Target, DUF3617 family protein (Sphingomonadales): MTHWIALPIALLALLAVPGHTQNPQPGAMPALATVEPGQWFLKSRTSASGNRSVCVQDVRALLQVVHGTAACNRFVIANSARETTVHYTCPGSGHGRTTIKVETARLIQIESQGIVKQEPFAVEFEARRTGECKVAARAALR
Starting nanobody, with residues numbered sequentially along the chain: DVQLQASGGGSVQAGGSLRLSCVASQNIYRFPVMGWYRQVPGSQRERVALIFEGITEYAGSVEGRFTISRDNAKNSIYLQMNNLKPEDSAVYYCRAVGRRDYWGQGTQVTVSS
Every structure and every statement about binding below is computed, not measured at the bench.

Variant 1: I55K

Carrying I55K, the binder is predicted to form a stronger interaction with the target than the starting design does. Position 55 lies in CDR2, where I55 rests against target H95. K55 keeps that contact while exchanging a greasy side chain for a charged one. Elsewhere, binder E57 lets go of target Q118. These contacts do not explain the gain. I55K enters the template.

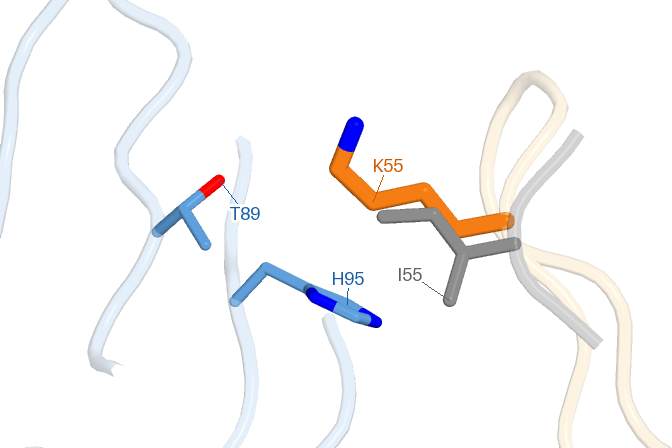
The I55K swap, with the old side chain in gray, the new one in orange and target residues T89 and H95 in blue. Here and below, any dashes link polar atoms that lie close in one sampled model; some don't hold up in repeat predictions, and the text doesn't count them.

Variant 2: F52H

Engineered into the template, the F52H swap is predicted to tighten binding to the target. In CDR2, F52 lies across target H95, G96, R97, G114 and I115. H52 covers less of that surface, touching H95, Q113 and G114, but adds hydrogen bonds to H95 and Q113. The likely reason is polarity: histidine can hydrogen-bond through its side chain and phenylalanine cannot. F52H is carried forward.

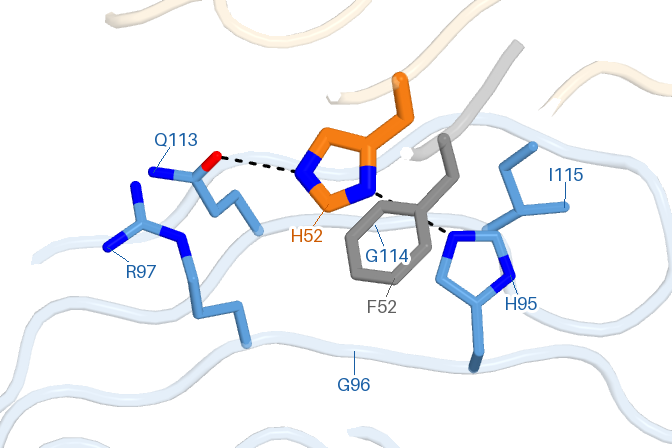
The F52H swap beside target residues H95, G96, R97, Q113, G114 and I115.

Variant 3: H52L/E57V

For H52L/E57V, the predicted call is a large loss of binding. Both swaps are in CDR2. In the template, H52 hydrogen-bonds to target H95 and Q113, while E57 lies against I115 and Q118. The model finds no dependable placement for the variant, so no new contacts can be read. Leucine cannot replace the histidine's hydrogen bonds, which may contribute, but the pair does not show which swap is at fault. The template is unchanged.

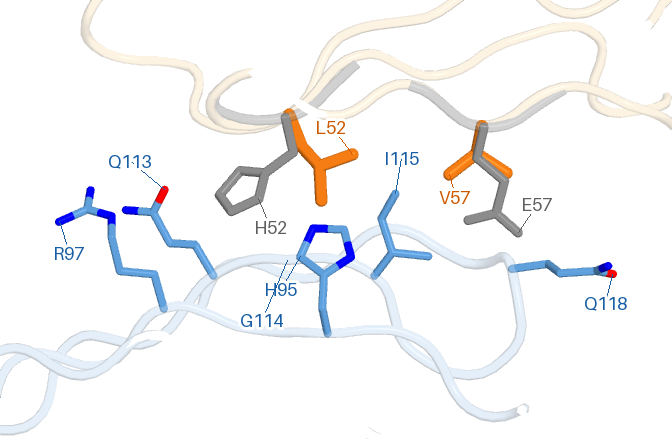
The H52L/E57V variant laid onto the template's pose, with target residues H95, Q113, I115 and Q118 among those drawn.

Variant 4: V33L

Bearing the V33L swap, the binder is predicted to bind the target far less strongly. V33, in CDR1, sits against target G114 and P120. Leucine is equally nonpolar but larger, and the variant's placement cannot be trusted. Since the hydrophobic character is kept, the added bulk is the likelier problem, though no reliable contacts exist to confirm it. The template stays with V33.

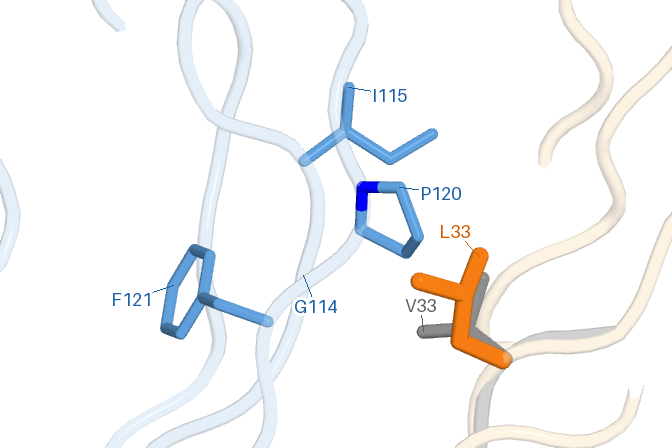
The V33L variant laid onto the template's pose, near target residues G114, I115, P120 and F121.

Variant 5: P32Q/K55L

The P32Q/K55L variant should, by prediction, bind the target much less tightly than the template. P32, in CDR1, touches target Q113; K55, in CDR2, touches H95. The swaps put a polar side chain at 32 and a nonpolar one at 55, and the modelled complex loses any settled arrangement. The contacts cannot say which change matters more. Neither swap is kept.

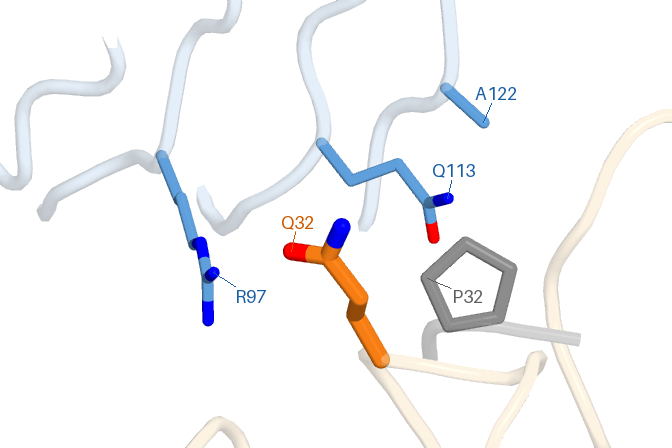
The P32Q swap, with target residues R97, Q113 and A122.

Variant 6: P32T/R95E

Owing to P32T/R95E, the complex is predicted to weaken greatly. P32 again starts in contact with target Q113, while R95, in CDR3, only grazes P120. The second swap reverses a charge, from positive to negative. With no trustworthy pose for the variant, the contacts do not explain the loss, and it cannot be assigned to either position. The template is retained.

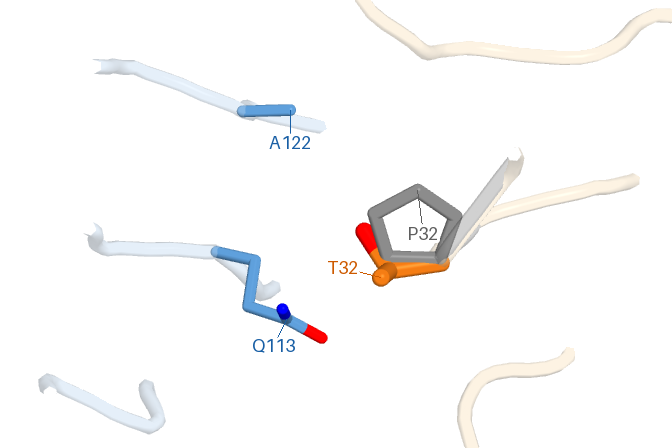
The P32T swap laid onto the template's pose, with target residues Q113 and A122.

Variant 7: E53Q

Carrying E53Q, the binder is predicted to form a weaker interaction with the target than the template does. In CDR2, E53 makes a salt bridge with target R97. Q53 stays beside R97 and hydrogen-bonds to it, but glutamine is neutral, so the charge pairing is gone. That is the probable cause of the loss. Binder K55 also drops its contact with H95. The template keeps E53.

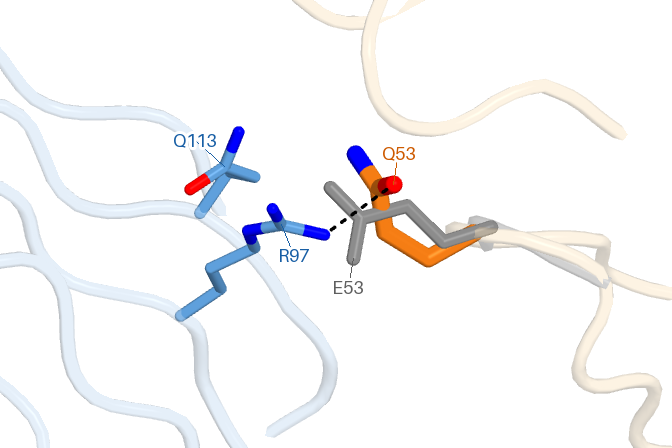
The E53Q swap, with target residues R97 and Q113.

Variant 8: P32E/R99H

Engineered into the template, the P32E/R99H pair is predicted to loosen binding severely. P32 touches target Q113 from CDR1. R99, in CDR3, forms a salt bridge with target E124, although it also lies near the like-charged R45. Histidine is mostly neutral at ordinary pH, so a weakened pairing with E124 may play a part. The variant has no reliable pose, however, and the two effects cannot be separated. The template stands.

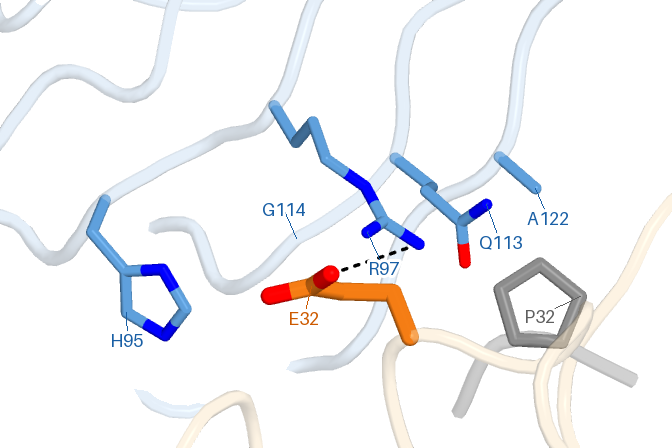
The P32E swap, with target residues H95, R97, Q113, G114 and A122.

Variant 9: F31R/K55Y

For F31R/K55Y, the predicted call is enhanced binding. F31, in CDR1, has no steady partner on the target, and R31 merely brushes R97 and Q113. In CDR2, K55 touches only H95, whereas Y55 reaches H87, T89 and H95. Nearby, binder R30 gains a salt bridge with target E111, and Y29 a hydrogen bond to it. The broad aromatic ring of Y55 plausibly helps, but the swaps came together and share the credit. Both enter the template.

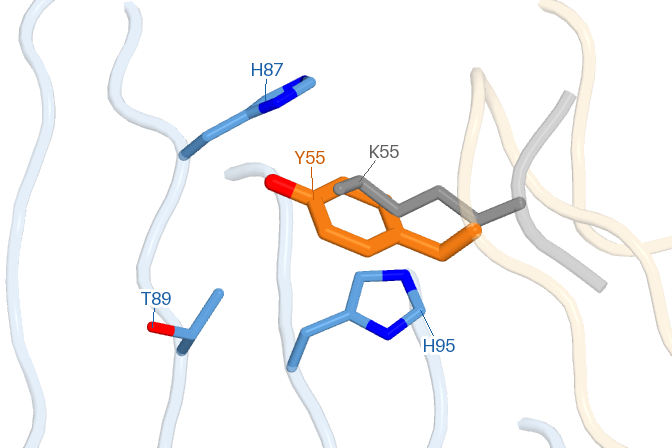
The K55Y swap, with target residues H87, T89 and H95.

Variant 10: R30I

Bearing the R30I swap, the binder is predicted to bind the target less strongly. R30, in CDR1, pairs its charge with target E111, and its backbone hydrogen-bonds to R97 and Q113. I30 keeps only a contact with Q113. Isoleucine carries no charge, so the lost salt bridge probably accounts for much of the drop. Hydrogen bonds from Y29 to E111 and from H52 to Q113 vanish as well. The template keeps R30.

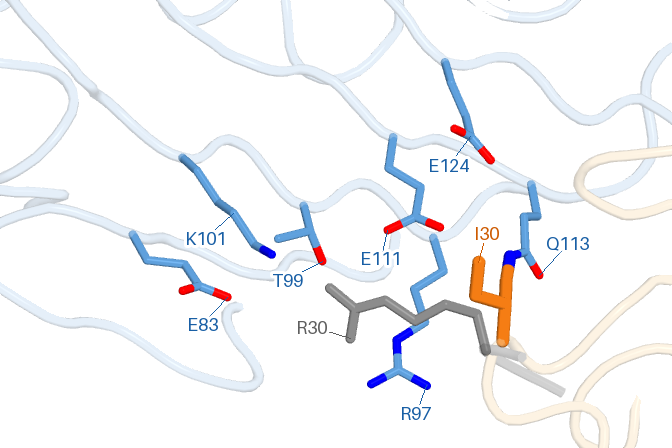
The R30I swap, with target residues R97, E111 and Q113 among those drawn.

Variant 11: H52T

The H52T variant should, by prediction, bind the target far less tightly than the template. H52 hydrogen-bonds to target H95 and Q113 and lies against both, along with G114. T52 makes only glancing contact with H95, Q113, G114 and I115. Threonine is polar but small and lacks a ring, so it probably cannot fill the histidine's place. New backbone hydrogen bonds from binder R31 and E53 do not make up the difference. H52 stays in the template.

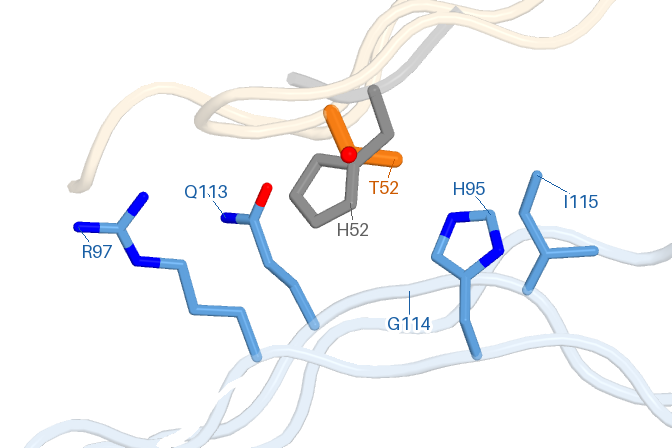
The H52T swap, with target residues H95, R97, Q113, G114 and I115.

Variant 12: E53D/E57L

With E53D/E57L in place, the complex is predicted to hold about as well as before. Both swaps are in CDR2. D53 preserves the salt bridge with target R97 and adds a hydrogen bond to H87. L57 keeps the contact with I115 and gains one with Q118. Retained negative charge at 53 fits the steady result, while the loss of Y29's hydrogen bond to E111 may offset some gains. With no clear improvement, the template is left as it is.

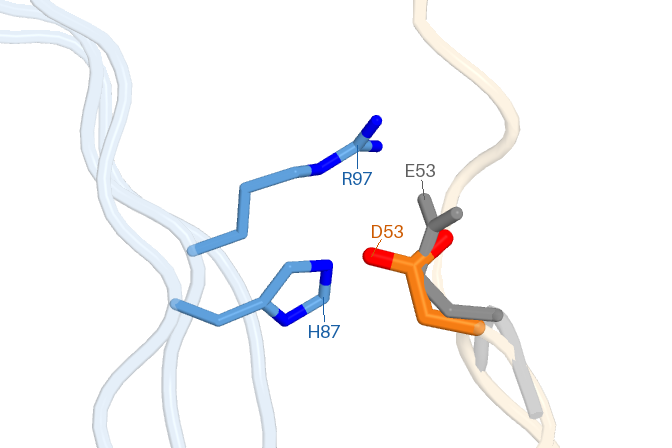
The E53D swap, with target residues H87 and R97.

Variant 13: P32N/E57V

Carrying P32N/E57V, the binder is predicted to form a stronger interaction with the target than the template does. N32, in CDR1, grazes target Q113 just as P32 did. In CDR2, V57 holds E57's contact with I115 and adds Q118. The salt bridge to target E111 passes from binder R30 to R31. A nonpolar side chain plausibly suits I115 better than a charged one, but the pair leaves the credit undivided. Both swaps join the template.

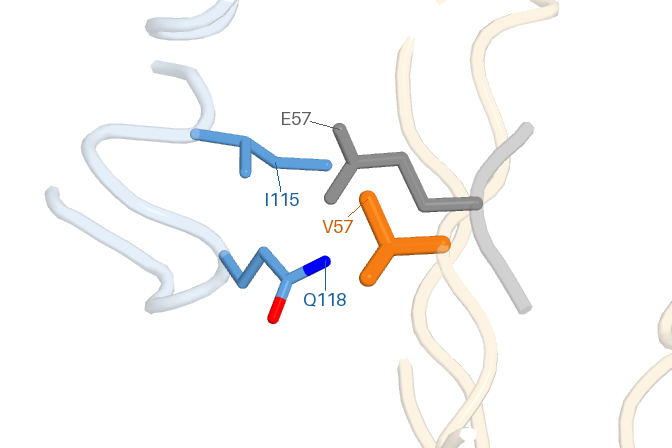
The E57V swap, with target residues I115 and Q118.

Variant 14: L50K/H52Y

Engineered into the template, the L50K/H52Y pair is predicted to loosen binding drastically. In CDR2, L50 lies against target I115, E119 and P120. K50 gains a salt bridge with E119 and a hydrogen bond to the backbone of P120, but leaves I115. Y52 loses H52's hydrogen bond to H95, and the whole binder shifts on the target. The new polar contacts evidently do not compensate, though neither swap can be blamed alone. The template is unchanged.

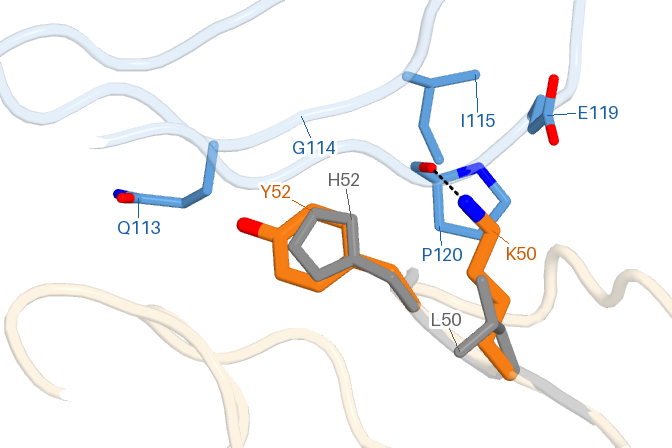
The L50K/H52Y variant with the old binder laid onto the new pose, near target residues Q113, G114, I115, E119 and P120.

Variant 15: R31F/V57N

For R31F/V57N, the predicted call is reduced binding. R31, in CDR1, makes a salt bridge with target E111; F31 finds no steady partner. In CDR2, N57 hydrogen-bonds to Q118 but gives up V57's contact with I115. Losing the charge pairing at 31 is a likely contributor, yet the second swap prevents a clean verdict. Binder R47 also loses its salt bridge with E119. The template keeps R31 and V57.

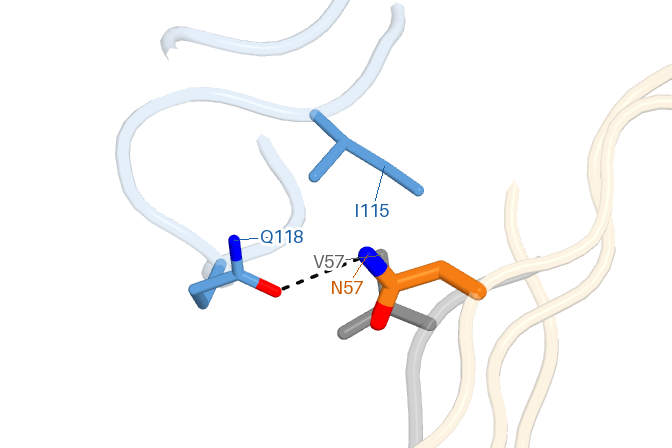
The V57N swap, with target residues I115 and Q118.

Variant 16: R95Y

Bearing the R95Y swap, the binder is predicted to bind the target far less strongly. R95, in CDR3, only skims target P120, while Y95 rests on it more fully. Binder V97 also gains a contact with A122. Against this, R30 and R31 lose their contacts with R97 and E111. These changes seem too modest to explain so large a drop, and the cause remains open. R95 stays.

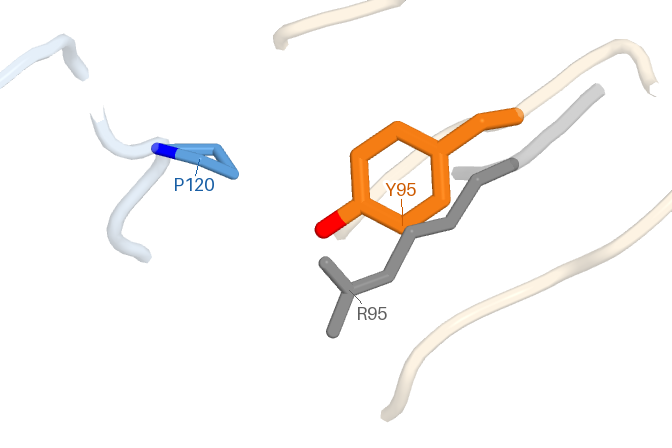
The R95Y swap, with target residue P120.

Variant 17: H52L

The H52L variant should, by prediction, bind the target less tightly than the template. This swap, seen earlier alongside E57V, now stands alone. H52 hydrogen-bonds to target H95 and touches H95, Q113 and G114; L52 touches only G96 and Q113. Leucine's nonpolar side chain cannot hydrogen-bond, which probably underlies the loss. New contacts from V33 and E53 do not offset it. H52 remains.

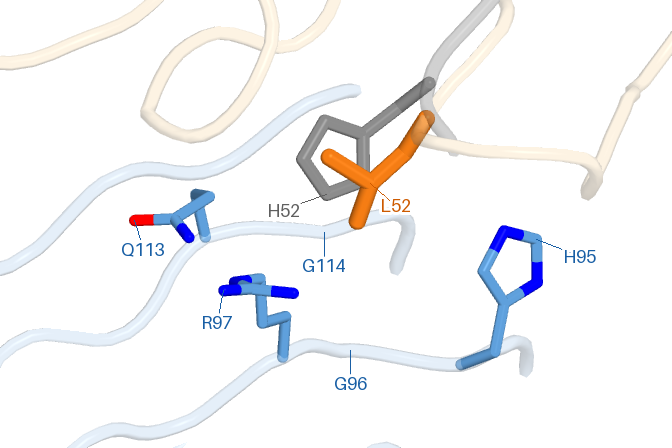
The H52L swap, with target residues H95, G96, R97, Q113 and G114.

The final design

The best design is the template set by P32N/E57V. It differs from the start by F31R, P32N, F52H, I55Y and E57V, and is predicted to bind far more strongly.
Final sequence: DVQLQASGGGSVQAGGSLRLSCVASQNIYRRNVMGWYRQVPGSQRERVALIHEGYTVYAGSVEGRFTISRDNAKNSIYLQMNNLKPEDSAVYYCRAVGRRDYWGQGTQVTVSS

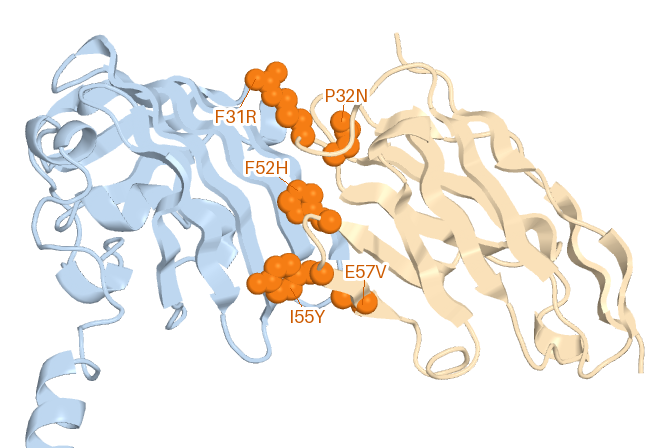
The whole final complex, with the target in pale blue, the binder in pale orange and the side chains that differ from the start as orange spheres.

What this target favors in a binder

The predictions favor a CDR2 that combines polar, charged and nonpolar side chains. Position 52 wants histidine, which can hydrogen-bond to target H95; phenylalanine, leucine and threonine all fare worse, and tyrosine fails alongside L50K. Position 53 wants a negative charge facing target R97: neutral glutamine is weaker, while aspartate holds level when paired with E57L. Tyrosine at 55 covers H87, T89 and H95, though its benefit was seen only together with F31R. At 57, a nonpolar side chain against I115 and Q118 looks suitable, but every test there was paired.

In CDR1, arginine at 30 is worth keeping, and arginine at 31 probably is too, since both can pair with target E111. V33 should not grow to leucine. Position 32 is less certain: asparagine appears in the best design, whereas glutamine, threonine and glutamate appear only in failed pairs.

Elsewhere, L50 is best left nonpolar against I115 and P120, and R99 left to pair with E124, both tentatively, as their swaps were never tested alone. R95 should not become tyrosine, even though its contacts do not show why. Above all, the predictions advise against giving up a charge pairing or the hydrogen bond at 52 for a nonpolar side chain.